Biochemist: The target is a lipocalin-like domain-containing protein from Cytophagia, possibly just one domain of it.

Its sequence is: MKKYLYASLFFAVALLAGCSKTEPEPEPAEQVIGTYNVDKITESIKYASAASEISETISLPIKGNGYELTAVLDVAKKASNIVTIAFVQTVKYTNGQTEKDSDAFDSIELKKVEGTSDYEMLDTGVKIGTIGNNTITFENVSNDKDSLGRAYTYTFRMTGKKSI

The starting binder, an 80-residue miniprotein, is: MSKKKKKLSTEQKLFAIRLMIFKALFKNVDLDDEVLEEVEEAMEEAEDFAEDSGPIKIAVELLDILRKYAKKLLEKEEKQ

The predicted pose of the binder on its target:
């Protein structure tokens, strides 16, 4: 019986698996570019001495008297693993006028989260959130003390979802 | 020494984005003049603070005031 025949067949299967693995990895930036509608901004404060967290949420869009406030996060490629992220706020008035304001992160590094389709967003090595599955999440956590010396944790969180 | 535009830290940038939202809400709600002046001064301090790399805790305290006013006004508008 031909042991080398089975070895050749196994080797051919391994080559096919290797060929499928030799496809270039997708550039992280290309996987996430686009416009994300901001849907929620949450702040929370947890005092170390308190039993519960104080939390406030702003849901977008906001429809007020005579105006509508919306915001987007525009993610654009800067390099294979680097994006720019522009926050763009728009106020539309019932008279048809609009006002816009914006700010941007100039250089956000993307780092793959192993075993997922998500990327960590890093600003000069500091994680500021995640992006993947048509969702972007910014999260910033600060540990400090108030003017009375009480320790607290402050959390800022902003989420956006790509248009489907 | 001439001032140069300073690059904001991540925390300062996120805080500036938050202020941008409150600025838009503040501009479009009806507050009495005394409250408006207090809120405008607090927002100017918070913007300067965010640019000058001050402690986030002062920014949090200023935002708490603005959030309370904005939330109350939004709740009032919903009932009308």
């Amino acid at each position: 019986m031909k042991k080398y025949l089975y070895a050749s067949l196994f080797f051919a299967v391994a080559l096919l698996a290797g060929c499928s693995k030799t496809e270039p990895e997708p550039e992280p930036a290309e996987q996430v570019i686009g416009t994300y509608n901001v849907d929620k901004i949450t702040e929370s404060i947890k005092y170390a001495s308190a039993a519960s967290e104080i939390s406030e949420t702003i849901s977008l869009p906001i429809k007020g008297n005579g105006y509508e406030l919306t915001a987007v996060l525009d993610v654009a490629k800067k390099a294979s693993n680097i994006v720019t992220i522009a926050f763009v706020q728009t106020v539309k008035y019932t008279n048809g006028q609009t006002e816009k304001d914006s700010d941007a992160f100039d250089s956000i590094e993307l780092k793959k989260v192993e075993g997922t389709s998500d990327y960590e967003m890093l600003d000069t090595g500091v994680k500021i959130g995640t992006i993947g599955n048509n969702t972007i999440t910014f999260e910033n956590v600060s540990n400090d003390k108030d003017s009375l010396g009480r320790a607290y944790t402050y959390t800022f969180r902003m989420t956006g979802k790509k248009s489907i | 020494m001439s001032k140069k535009k300073k690059k904001l830290s991540t925390e300062q940038k996120l805080f500036a984005i938050r202020l941008m939202i409150f600025k838009a809400l503040f501009k479009n709600v009806d507050l009495d003049d005394e409250v408006l002046e207090e809120v405008e001064e607090a927002m100017e301090e918070a913007e300067d603070f965010a640019e000058d790399s001050g402690p986030i805790k002062i920014a949090v305290e200023l935002l708490d005031i603005l959030r309370k006013y904005a939330k109350k006004l939004l709740e009032k508008e919903e009932k009308q």

What is the site like?

Structural biologist: It lies almost entirely on beta strands, mixing hydrophobic side chains with polar and charged ones. The binder meets it through helices 1 and 3. All structures and binding effects here are model predictions, and experiments might show otherwise.

Biochemist: The first trial is V60D, in binder helix 3, where valine rests against the target's I45. What happens?

Structural biologist: It ranks about level with the start, which remains the parent, the design we edit next. Aspartate leaves I45 and only grazes target D146, so that hydrophobic contact seems dispensable here.

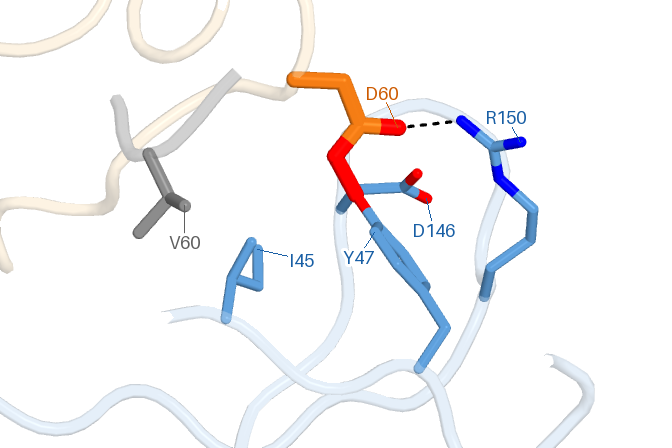
V60D near target I45, Y47, D146 and R150, with the old binder overlaid on the new pose; the old side chain is gray, the new one orange and target residues blue. Only one of the repeated predictions is pictured each time, with dashes for its possible hydrogen bonds; the text goes by what most predictions agree on, which may be fewer bonds.

Biochemist: In helix 1, binder K27 forms a salt bridge with target E99. What does K27S do?

Structural biologist: Predicted binding is essentially unchanged, and lysine stays. Serine makes no lasting contact with the target. The bridge probably contributes little, as is common when water competes for both charges.

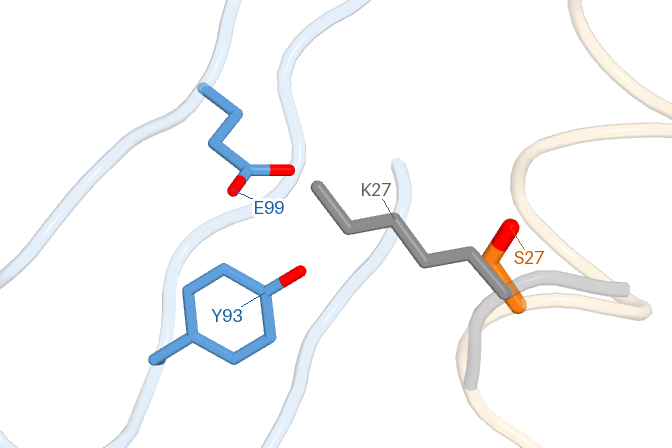
K27S with target Y93 and E99.

Biochemist: Next is L14F + D64F. L14, in helix 1, lies against target F105, F138, N140 and F156, while D64, in helix 3, has no regular partner.

Structural biologist: The pair ranks better and becomes the parent. F14 keeps leucine's neighbors and adds target I128, F64 lies against I45 and I54, and binder L63 now meets S44. Both rings plausibly bury more hydrophobic surface, but I can't divide the credit between them.

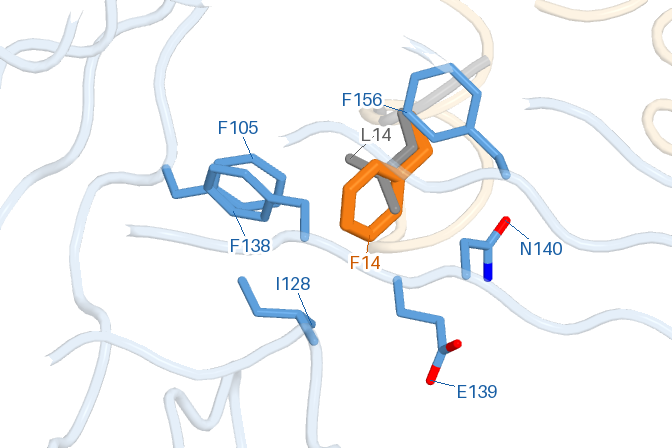
L14F with target F105, I128, F138, E139, N140 and F156.

Biochemist: What about L8I, at a binder loop residue with no persistent hold on the target?

Structural biologist: It ranks much like the parent and isn't kept. Isoleucine finds no partner either, so the different branching probably goes unnoticed at the interface.

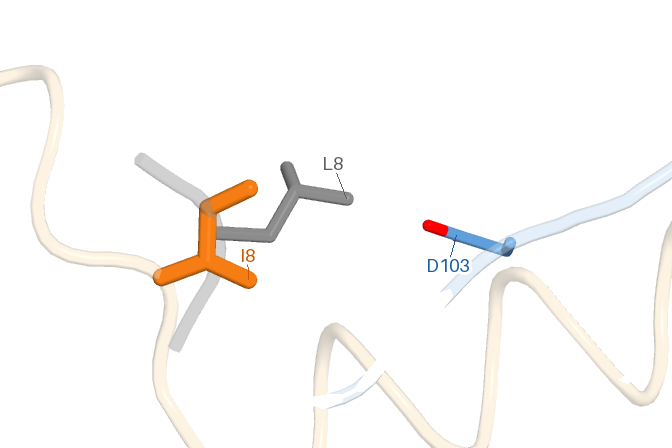
L8I with target D103.

Biochemist: N28, in helix 1, sits against target Y67 and Y93 and hydrogen-bonds to Y93. How does N28D fare?

Structural biologist: It is less likely to bind, by the model, so asparagine stays. Aspartate only brushes Y93, and binder T10 and I17 lose touch with target I128 and M158. Although similar in shape, aspartate lacks the amide's hydrogen-bond donor and brings a charge, which may be costly beside these rings.

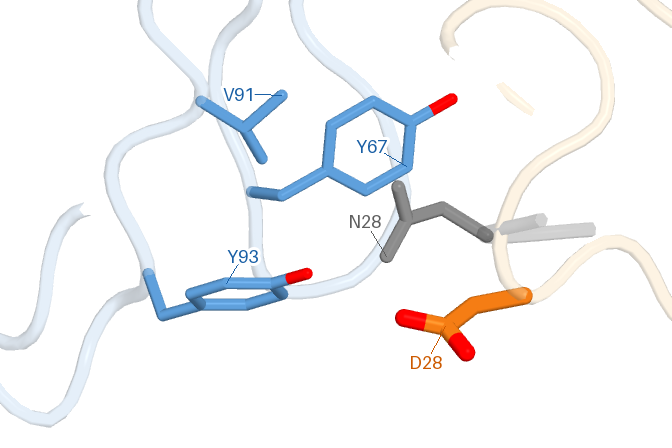
N28D with target Y67, V91 and Y93.

Biochemist: M20, also in helix 1, contacts target F87, Q89, D101 and S102, and has a backbone hydrogen bond to Q89. And M20L?

Structural biologist: The ranking hardly moves, and the parent stands. Leucine keeps the hydrogen bond and all the packing except that with Q89, though the T10 and I17 contacts slip again. It seems an adequate hydrophobic substitute.

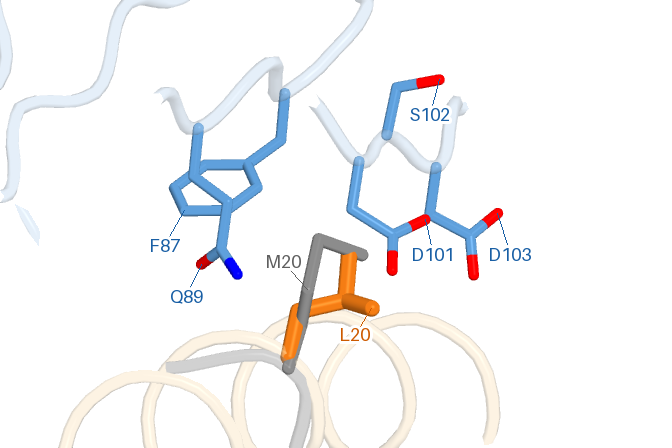
M20L with target F87, Q89, D101, S102 and D103.

Biochemist: A turn along that helix, A24 touches target L69. What comes of A24N?

Structural biologist: This is expected to be a weaker binder and is dropped. Asparagine leans on Q89 instead of L69, and binder I21 loses its backbone hydrogen bond to Q89. A larger, polar group probably fits poorly where a methyl met a leucine.

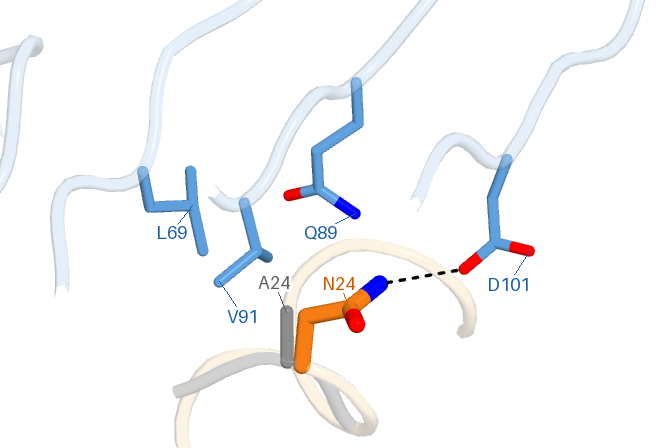
A24N with target L69, Q89, V91 and D101.

Biochemist: Now T10Y, in helix 1. The threonine hydrogen-bonds to target D123 and touches I128.

Structural biologist: By the model, it is about as likely to bind, so threonine stays. Tyrosine gives up the hydrogen bond and spreads over target V126, I128 and N140. Meanwhile binder F14, I21 and L63 lose their contacts with I128, I41 and S44, respectively, so gains and losses may cancel.

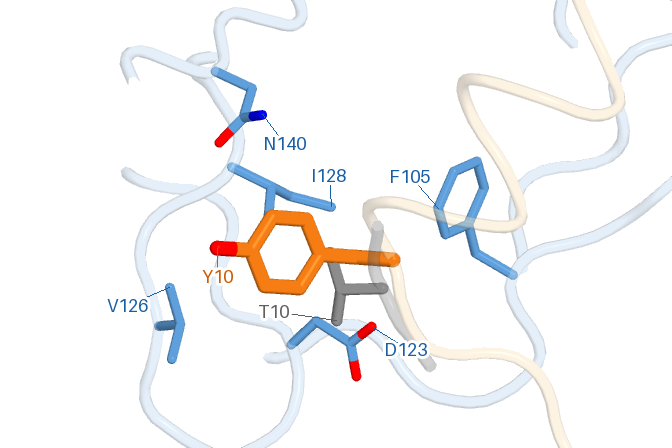
T10Y with target F105, D123, V126, I128 and N140.

Biochemist: E51 is in helix 2 and doesn't engage the target. What does E51F give?

Structural biologist: A design that ranks better, and our new parent. Phenylalanine doesn't engage the target either, and binder T10 loses its contact with I128. The contacts don't explain the gain; an effect on the binder's own fold or charge is only a guess.

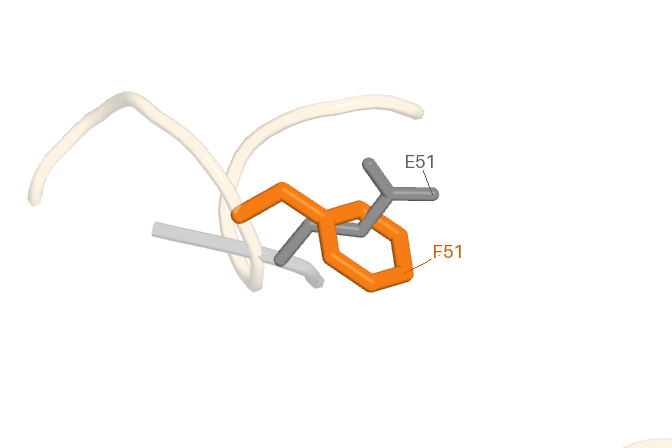
E51F, with no target residue close enough to be drawn.

Biochemist: In helix 3, I56 lies against target S142 and Y154. How about I56L?

Structural biologist: There is no real change in rank, and it isn't carried forward. Leucine comes away from the target, as do some contacts of binder A59 and V60, but K57 picks up target K145, F64 picks up E43, and T10 regains I128. The helix appears to resettle into a comparable fit.

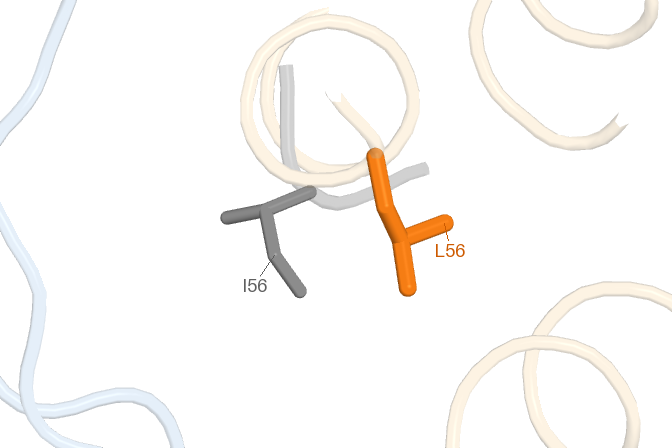
I56L, with the old binder overlaid on the new pose and no target residue close enough to be drawn.

Biochemist: Then F14P. The ring in helix 1 sits among target F105, I128, F138, N140 and F156.

Structural biologist: It ranks far worse, so phenylalanine stays. Proline retains only N140 and F156. Despite new contacts from binder F15 and R18, E11 loses its hydrogen bond to target S142, and K57 its salt bridge to D144. Proline probably underfills the hydrophobic patch and, lacking a backbone NH, may distort the helix too.

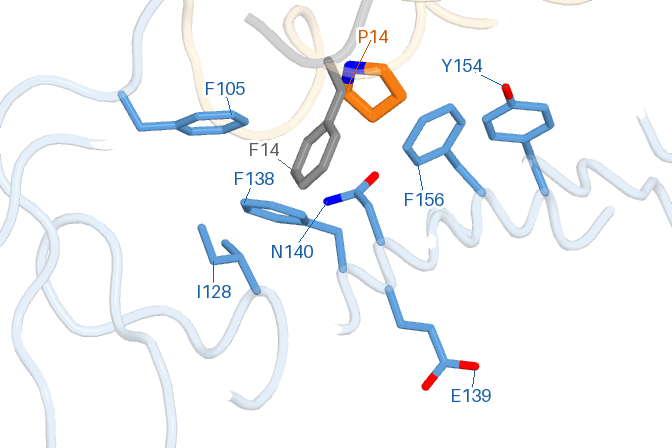
F14P with target F105, I128, F138, E139, N140, Y154 and F156.

Biochemist: What of F14L + L63Y? F14 has those same neighbors, and L63, in helix 3, touches target E43, S44, I45 and E56.

Structural biologist: The model makes this one less likely to bind, and neither replacement is kept. L14 loses I128, while Y63 holds only E43, now with a hydrogen bond. The binder also moves on the target, pulling I56 and A59 off Y154 and bringing E61 near the like-charged D146. Lost packing could explain it, but either replacement might be responsible.

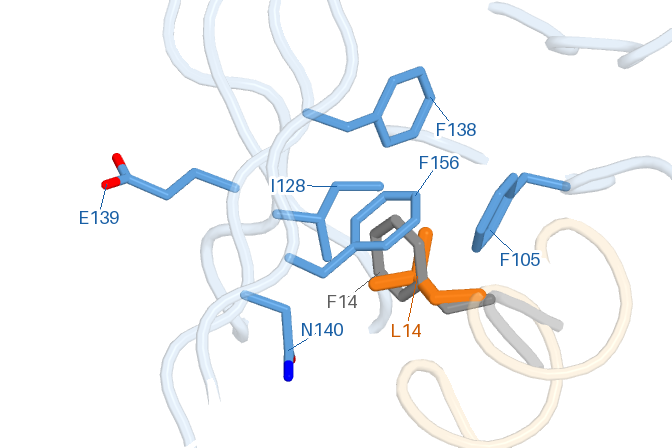
F14L with target F105, I128, F138, E139, N140 and F156.

Biochemist: K57, in helix 3, makes a salt bridge with target D144. What happens with K57G?

Structural biologist: It is expected to be a stronger binder and becomes the parent. The bridge goes, but the glycine backbone hydrogen-bonds to target Y152, and binder R18 gains a hydrogen bond and packing with Y154. Removing the side chain may let the helix settle differently. That apparently outweighs the lost contacts of binder A24 and I56, and E11's new proximity to the like-charged D144.

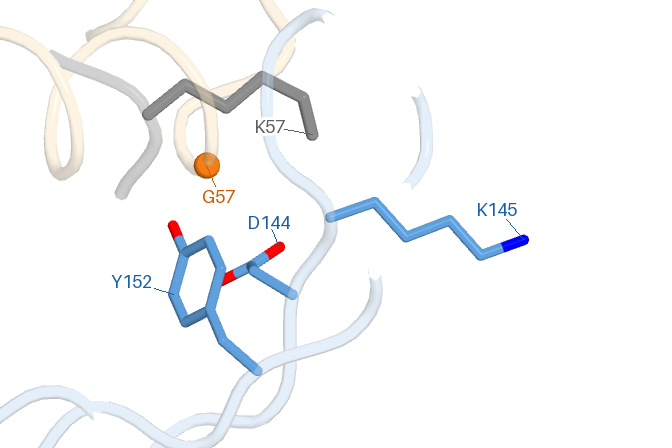
K57G with target D144, K145 and Y152.

Biochemist: In this parent, L25 of helix 1 only skims target I62, Y67 and L69. And L25I?

Structural biologist: That ranks better and is carried forward. Isoleucine sits firmly against I62, and binder A24 regains L69. In helix 3, R67 reaches target T57, and K71 trades a salt bridge with E56 for a hydrogen bond to T57's backbone. Branching nearer the backbone may suit this hydrophobic spot.

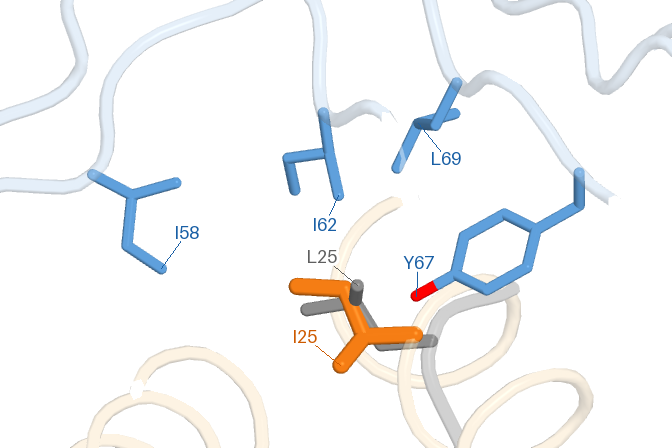
L25I with target I58, I62, Y67 and L69.

Biochemist: R18, in helix 1, forms a salt bridge with target E43, hydrogen-bonds to Y154, and lies along Y154 and F156. What does R18V do?

Structural biologist: It ranks worse, and arginine stays. Valine touches E43 and F156 but can make neither polar bond, the likely cost. Binder F22 gains target I58, while K71 loses its bond to T57.

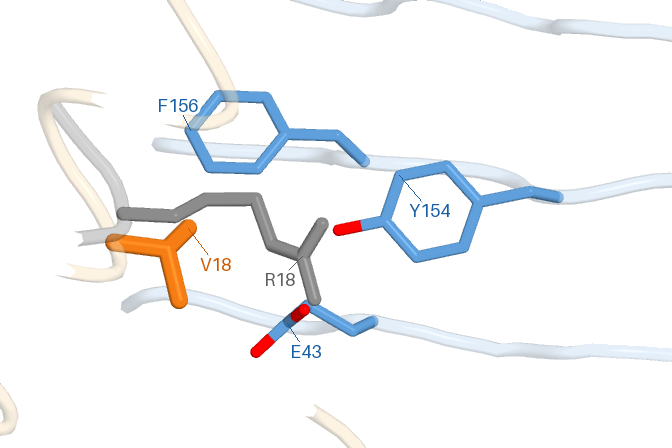
R18V with target E43, Y154 and F156.

Biochemist: Next, I25G + E61H. I25 rests on target I62. E61, in helix 3, hydrogen-bonds to Y47, forms a salt bridge with R150, and sits against the like-charged D146.

Structural biologist: This is expected to be a far weaker binder, so the parent stands. G25 merely grazes Y67, H61 touches I54 in place of glutamate's partners, and binder N28 loses its hydrogen bond to Y93. Lost hydrophobic packing and lost polar bonds could both contribute; the trial doesn't separate them.

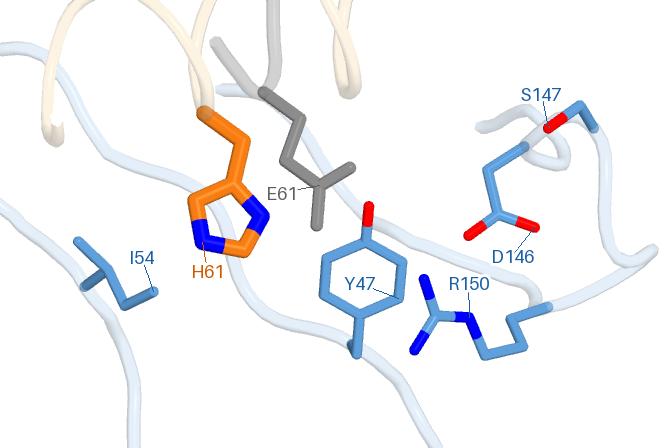
E61H with target Y47, I54, D146, S147 and R150.

Biochemist: And R18M, replacing the arginine that bonds to target E43 and Y154 and lies against F156?

Structural biologist: By the model, it is far less likely to bind, and it is set aside. Methionine contacts I41, E43 and F156 without either polar bond, and binder E61 and K71 lose their hydrogen bonds to Y47 and T57. With valine also ranking worse, arginine's charged tip seems important, though the contacts don't clearly explain why methionine costs more.

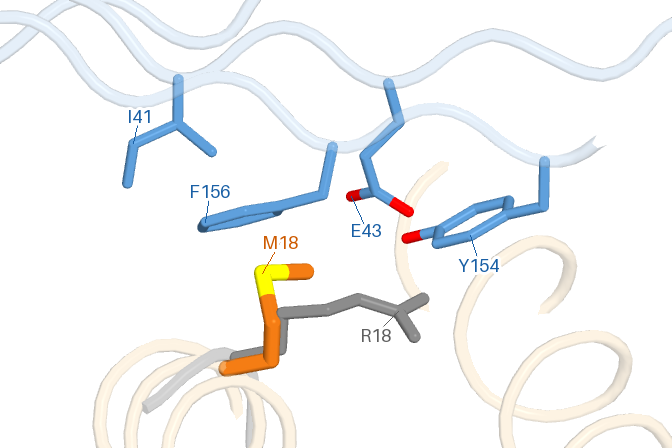
R18M with target I41, E43, Y154 and F156.

Biochemist: Which design comes out best overall?

Structural biologist: The one carrying L14F + L25I + E51F + K57G + D64F. It ranks far better than the start, and its interface is predicted with confidence.

Its sequence is: MSKKKKKLSTEQKFFAIRLMIFKAIFKNVDLDDEVLEEVEEAMEEAEDFAFDSGPIGIAVELLFILRKYAKKLLEKEEKQ

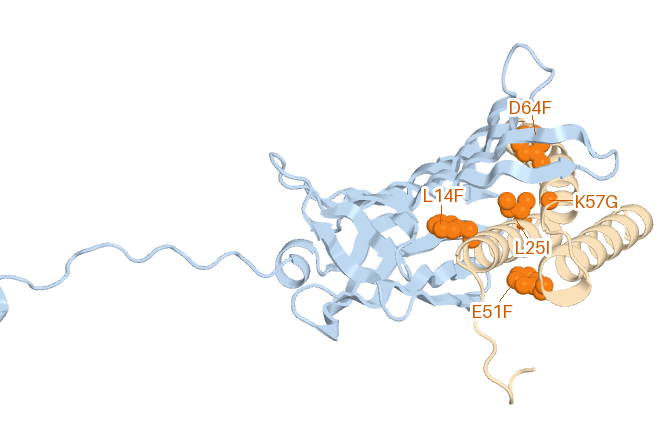
The whole final complex, with the target pale blue, the binder pale orange and the side chains that differ from the start as orange spheres.

Biochemist: So what does this target want from a binder?

Structural biologist: The predictions favor hydrophobic contacts along helix 1, interspersed with well-matched polar groups. That means a large hydrophobic residue at 14 against target F105, F138 and F156, arginine at 18 for E43 and Y154, alanine at 24 by L69, isoleucine at 25 against I62, and a neutral amide at 28 for Y93.

On helix 3, they favor glycine at 57, beside target Y152. F64 against I45 and I54, and E61 with Y47 and R150, also look useful, but like the choice of phenylalanine over leucine at 14, they rest on paired replacements. F51 is favored for unclear reasons. Positions 8, 10, 20, 27, 56 and 60 tolerate the replacements tried.

The predictions argue against proline at 14, valine or methionine at 18, asparagine at 24 and aspartate at 28, and against the pairs F14L + L63Y and I25G + E61H.